Side-chain replacements in a minibinder against a putative Se/S carrier protein

A proline at the end of a strand marked the site, offering its nonpolar ring to the binder. It belonged to the target, a putative Se/S carrier protein-like domain-containing protein from a Syntrophomonadaceae bacterium. All structures and binding effects described here were predicted, not measured.

The target sequence: MNSNLMNIRNYGIITFGSTSYALKAEKIMKRMEKTFMVIPTPREISASCGLAIKLETGLLDEYLQILAREKVSVEEVYRIEEEGRKKILHKVILDSN

The starting minibinder, 86 residues long: SNYTIEDVLKILDELEEDYKKQGNSKAVKVIRELKKLAEILKEVSASEYDNYKKEIFDKLNKVRKLAGDSDKLVELMEAFIAVLRN

That proline, Pro40, lay against Met77, Glu78 and Ile81 of the binder's fourth helix. The third helix faced the target's Thr19, Leu23, Glu26 and Leu51, and the connecting loop met the target's Arg43. Each trial altered the working design, the best so far, and was compared with it.

Trial 1 evaluated asparagine in place of Asp58 and aspartate in place of Ser70. Predicted binding was far weaker. Asp58, on the third helix, had hydrogen-bonded to target Thr19, and Ser70's backbone to target Arg43. The variant could not be placed reliably, and neither replacement could be singled out.

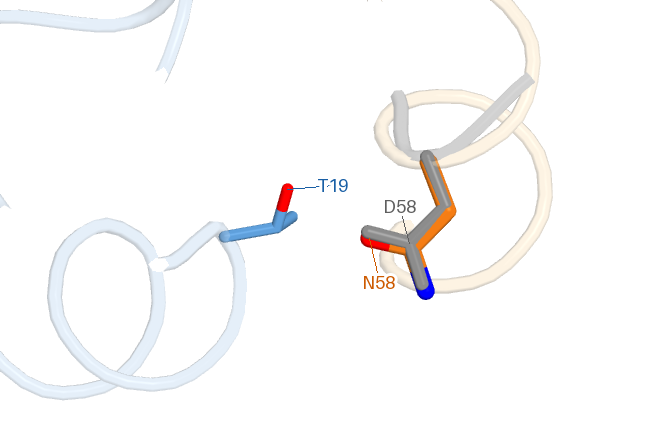
Asparagine (orange) in place of Asp58 (gray), overlaid on the earlier pose near target Thr19 (blue). Dashes in these pictures mark polar contacts in a single prediction; some don't hold up in repeat predictions, and the text doesn't count them.

Trial 2 modeled glutamate in place of both Asp18 and Lys54, and the pair appeared to enhance binding. Position 18, on the first helix, made no lasting contact either way. On the third helix, Lys54 had only grazed the target, whereas Glu54 settled against its Ser20 and Leu23, a possible source of the gain. Both replacements entered the working design.

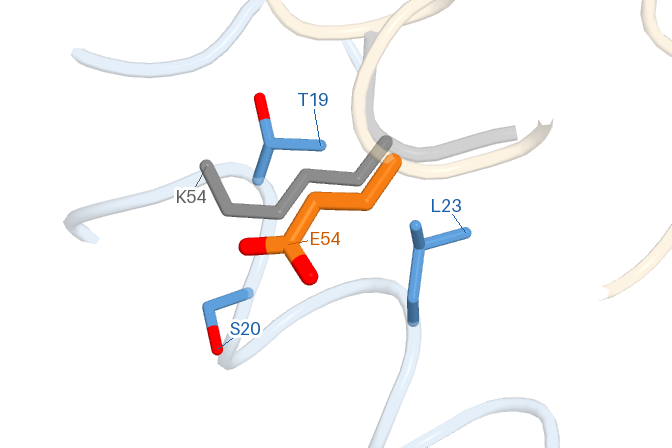
Glutamate in place of Lys54, with target Thr19, Ser20 and Leu23.

With asparagine in place of Glu54 and tyrosine in place of Arg64, the binder in trial 3 was expected to bind far less tightly. Asn54 still touched target Leu23 and hydrogen-bonded to Ser20. Farther along the helix, Arg64 had bonded to the backbone of target Ala47 and rested on Gly50, while tyrosine held no steady contact. That loss may have mattered more.

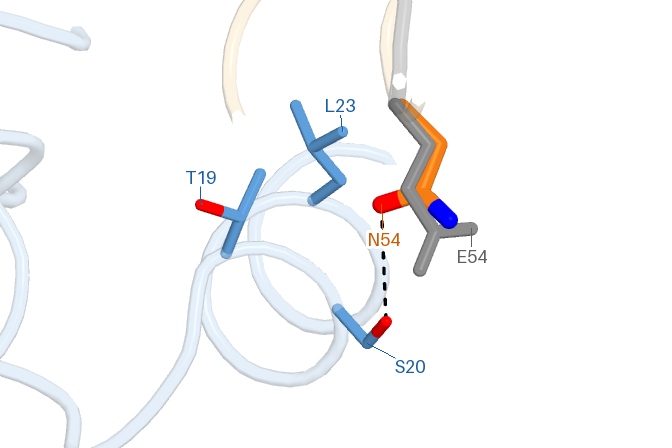
Asparagine in place of Glu54, with target Thr19, Ser20 and Leu23.

In trial 4, histidine in place of Phe57 was predicted to be highly detrimental. The third-helix phenylalanine had leaned on target Leu51, and no dependable complex emerged without it. A smaller, polar ring probably suited that leucine poorly.

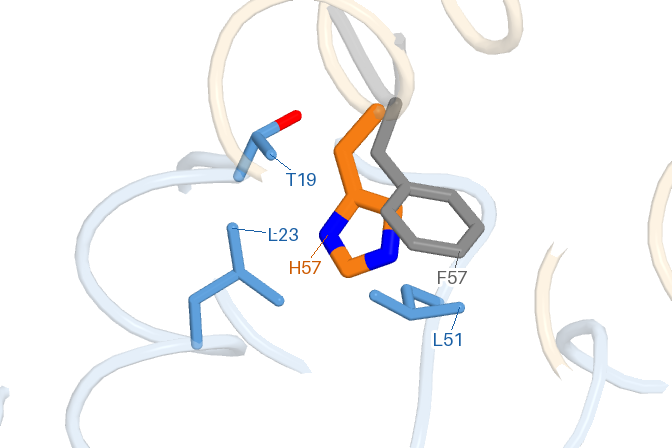
Histidine in place of Phe57, overlaid on the earlier pose near target Thr19, Leu23 and Leu51.

Trial 5 evaluated leucine in place of Met77, and computed binding was far weaker. Methionine had lain across target Pro40 and Gly50; leucine left the binding mode uncertain. Both are hydrophobic, so methionine's flexible, unbranched shape seemed to matter.

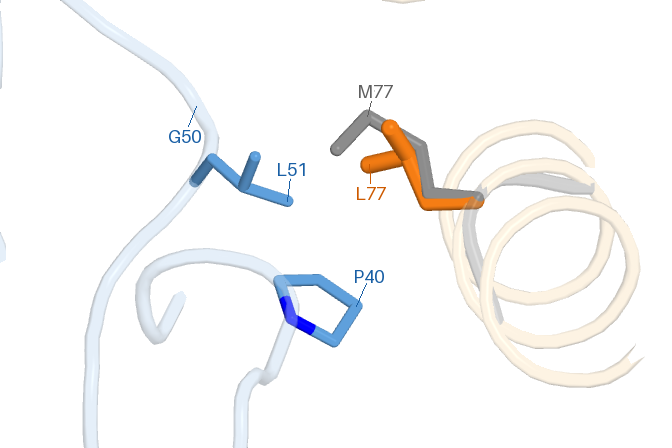
Leucine in place of Met77, overlaid on the earlier pose near target Pro40, Gly50 and Leu51.

Trial 6 modeled arginine in place of Asn61 and glycine in place of Glu78, which appeared to impair binding severely. Asn61, on the third helix, had hydrogen-bonded to the target backbone at Ser48 and Gly50, and Glu78 had touched target Pro40. No trustworthy arrangement resulted. Arginine may have been too long, or glycine may have loosened the fourth helix.

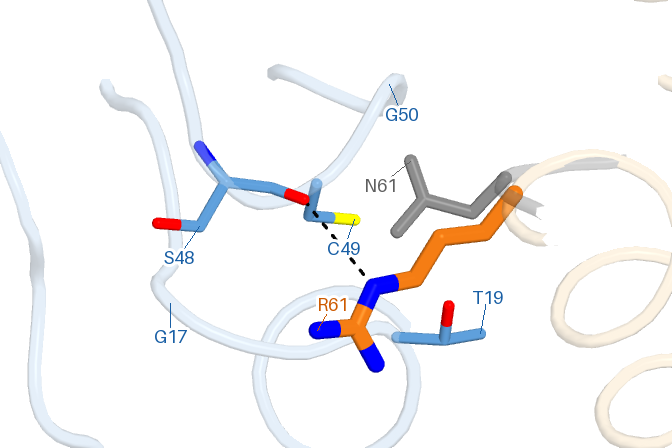
Arginine in place of Asn61, with target Thr19, Ser48, Cys49 and Gly50.

With leucine in place of Met77 and aspartate in place of Asn86, trial 7 was expected to give much looser binding. The backbone of the terminal Asn86 had bonded to target Lys30, but the variant's contacts were unresolved. Leucine had been damaging alone, and aspartate brought no rescue.

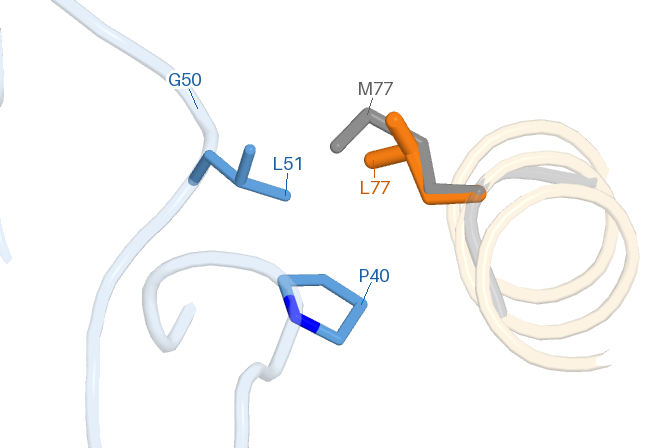
Leucine in place of Met77, superimposed on the earlier pose beside target Pro40, Gly50 and Leu51.

In trial 8, methionine in place of Ile81 with tyrosine in place of Asn86 was predicted to be very harmful. Ile81 had nestled among target Val38, Ile39, Pro40 and Leu51, and the variant found no convincing position. Losing that branched shape was a plausible cause, though tyrosine could have contributed.

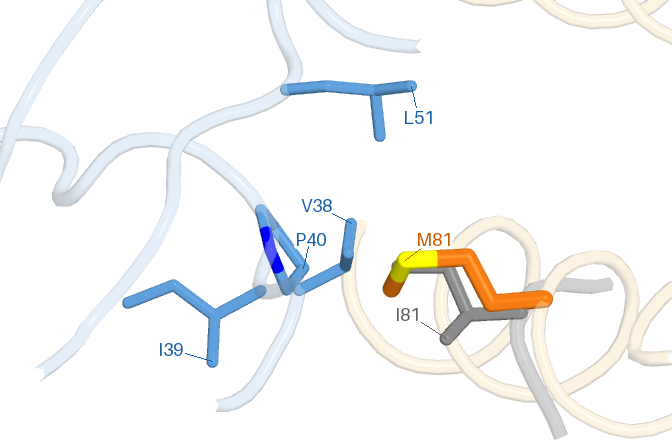
Methionine in place of Ile81, with target Val38, Ile39, Pro40 and Leu51.

Trial 9 evaluated leucine in place of Phe57 and tryptophan in place of Met77. Predicted binding fell sharply. Position 57 traded target Leu51 for Thr19 and Leu23, while tryptophan covered target Pro40, Gly50 and Leu51. The binder's Asn61 lost its bond to target Ser48, and its Asp69 left target Arg43, suggesting a disturbed fit.

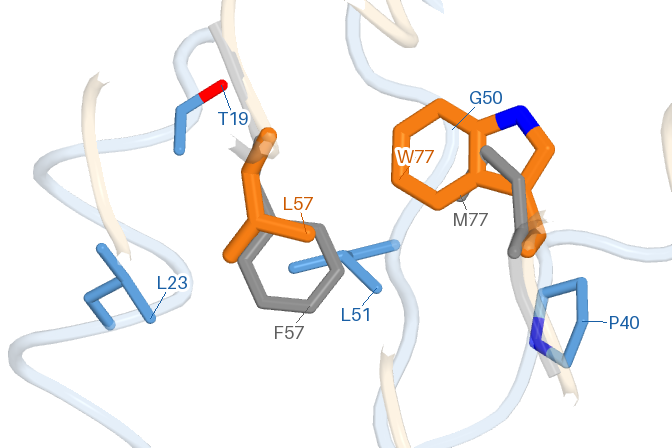
Leucine in place of Phe57 and tryptophan in place of Met77, with target Thr19, Leu23, Pro40, Gly50 and Leu51.

Trial 10 modeled glutamate in place of Lys53, and it appeared to impair binding greatly. This third-helix lysine had formed a salt bridge with target Glu26, despite lying near target Lys30. Reversing the charge presumably turned that bridge into repulsion, although no reliable complex was available to show it.

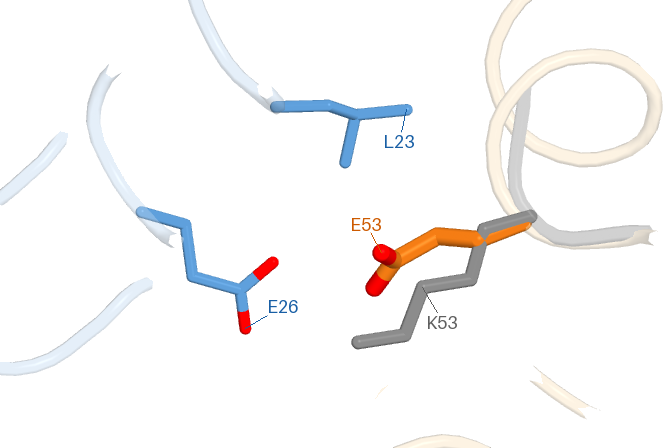
Glutamate in place of Lys53, overlaid on the earlier pose near target Leu23 and Glu26.

With isoleucine in place of Lys53 and histidine in place of Ser70, the binder in trial 11 was expected to hold far less tightly. Its placement was uncertain. Ser70 now only brushed target Arg43 in the working design, so losing the salt bridge to target Glu26 seemed the likelier cause.

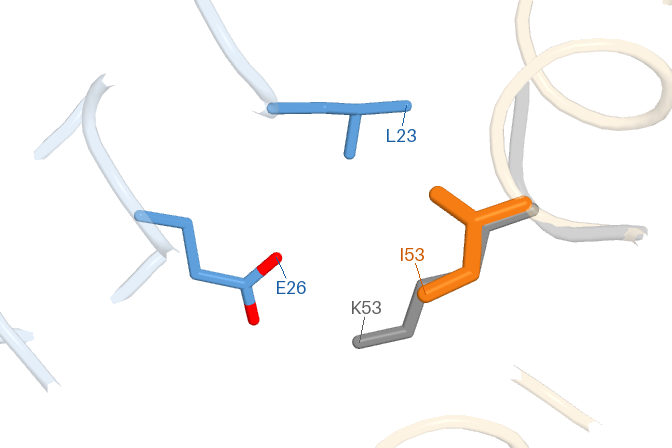
Isoleucine in place of Lys53, overlaid on the earlier pose near target Leu23 and Glu26.

In trial 12, glutamate in place of Val74 was predicted to be beneficial. The fourth-helix valine had scarcely reached target Pro40 and Arg43. The longer, acidic glutamate rested on the proline and formed a salt bridge with the arginine, probably explaining the gain. The binder's Ser70 also regained its backbone bond to that arginine, and Met77 reached target Leu51. Glu74 joined the working design.

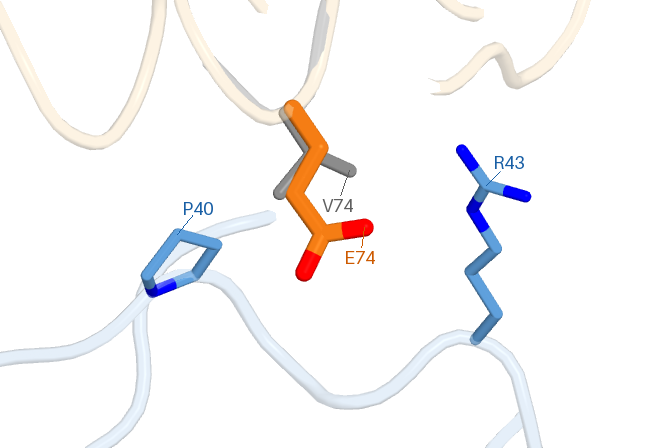
Glutamate in place of Val74, with target Pro40 and Arg43.

Trial 13 evaluated valine in place of Ile81, and computed binding was weaker. One carbon shorter, valine kept target Pro40 but lost Val38, Ile39 and Leu51. Packing by the binder's Asp69, Glu74 and Met77 also thinned, and a new bond from its Arg85 to the backbone of target Val38 apparently failed to compensate.

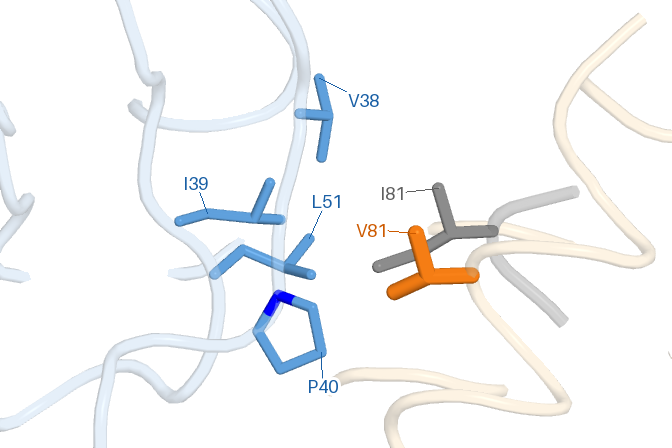
Valine in place of Ile81, with target Val38, Ile39, Pro40 and Leu51.

Trial 14 modeled lysine in place of Asp69, which appeared to leave binding essentially unaffected. This loop position stayed against target Arg43 and added hydrogen bonds to the backbone there and at Ile45. The binder's Ser70 lost its own bond, perhaps offsetting them. Asp69 stayed.

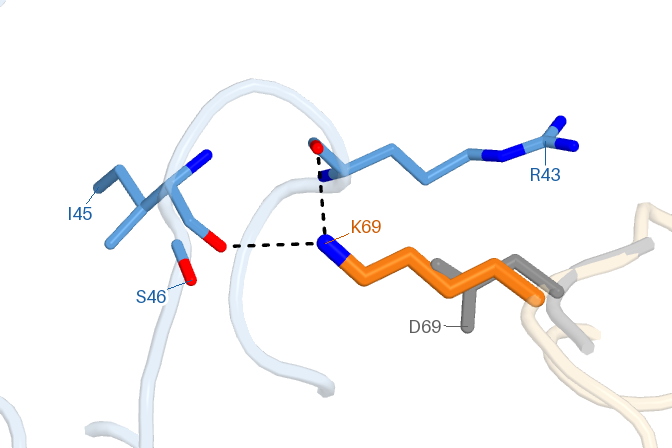
Lysine in place of Asp69, with target Arg43, Ile45 and Ser46.

With glutamate in place of Asp7 and lysine in place of Asp69, trial 15 was expected to give about equally tight binding. Position 7, on the first helix, had no steady contact before or after, and the loop made the same exchange of bonds. Neither replacement was kept.

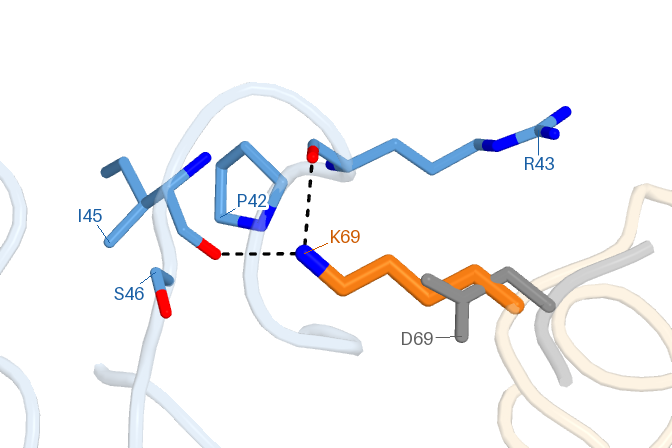
Lysine in place of Asp69, with target Pro42, Arg43, Ile45 and Ser46.

In trial 16, serine in place of Asp50 with tryptophan in place of Glu78 was predicted to be favorable. Asp50, on the third helix, had skimmed target Lys27, and serine made no lasting contact. Glu78 had rested on target Pro40 alone, whereas tryptophan also spread over Met6, Met37 and Ile39. This broader hydrophobic contact was the likely benefit, though it was never isolated. Both replacements were carried forward.

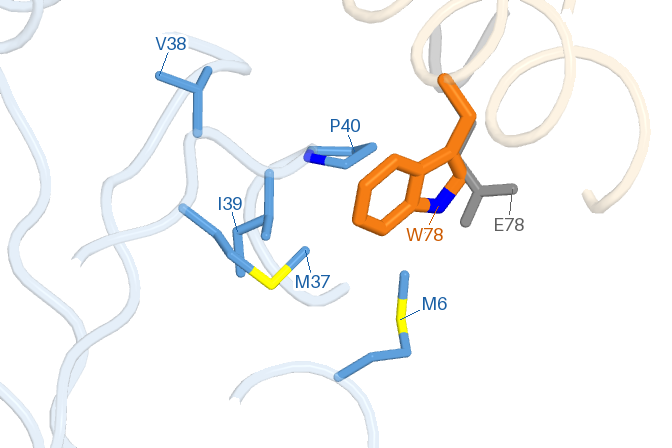
Tryptophan in place of Glu78, with target Met6, Met37, Val38, Ile39 and Pro40.

Trial 17 evaluated glutamate in place of Asp58 and tyrosine in place of Ile81. Predicted binding was far weaker. Glu58 touched target Thr19 but lost the hydrogen bond. Tyrosine kept target Val38 and bonded to Glu26, abandoning Ile39, Pro40 and Leu51, while the binder's Trp78 lost target Met6 and Met37. Tyrosine was perhaps too bulky for isoleucine's niche.

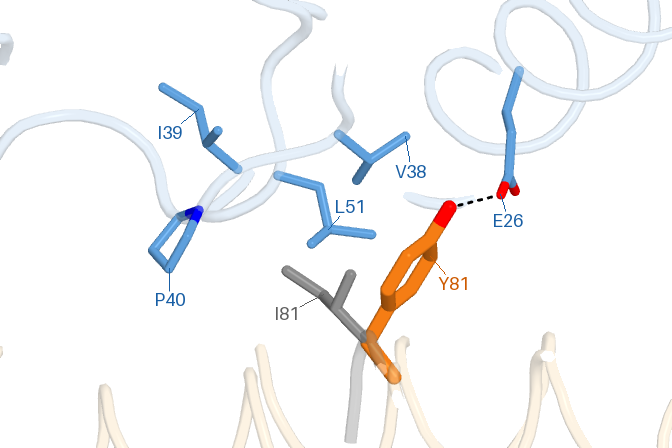
Tyrosine in place of Ile81, with target Glu26, Val38, Ile39, Pro40 and Leu51.

The best design came from trial 16, carrying Glu18, Ser50, Glu54, Glu74 and Trp78. It was predicted to bind far better than the start, with a confidently modeled interface.

Its sequence: SNYTIEDVLKILDELEEEYKKQGNSKAVKVIRELKKLAEILKEVSASEYSNYKEEIFDKLNKVRKLAGDSDKLEELMWAFIAVLRN

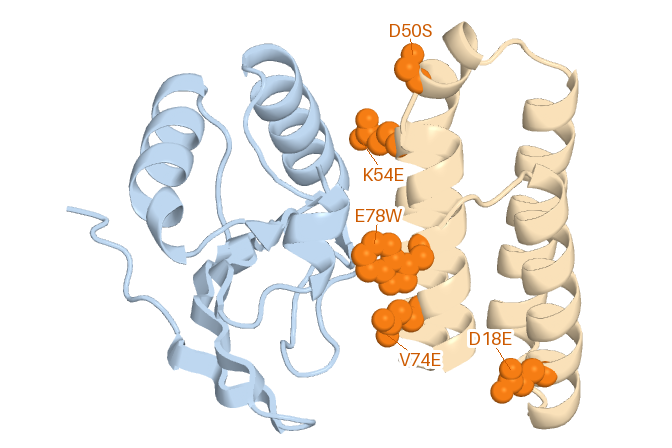
The final complex, with the target pale blue, the binder pale orange and side chains differing from the start as orange spheres.

The predictions favored a closely fitted hydrophobic center over target Pro40 and Leu51: phenylalanine at binder position 57, methionine at 77, isoleucine at 81 and probably tryptophan at 78. Around it they favored complementary charges, with Lys53 facing target Glu26 and Glu74 facing target Arg43. On evidence from paired replacements only, they also preferred Glu54 against the target helix, Asp58 bonded to target Thr19, and Asn61 and Arg64 bonded to the target's loop backbone. They argued against losing the positive charge at 53, putting a polar ring at 57, or reshaping 77 and 81, even with similar hydrophobic side chains.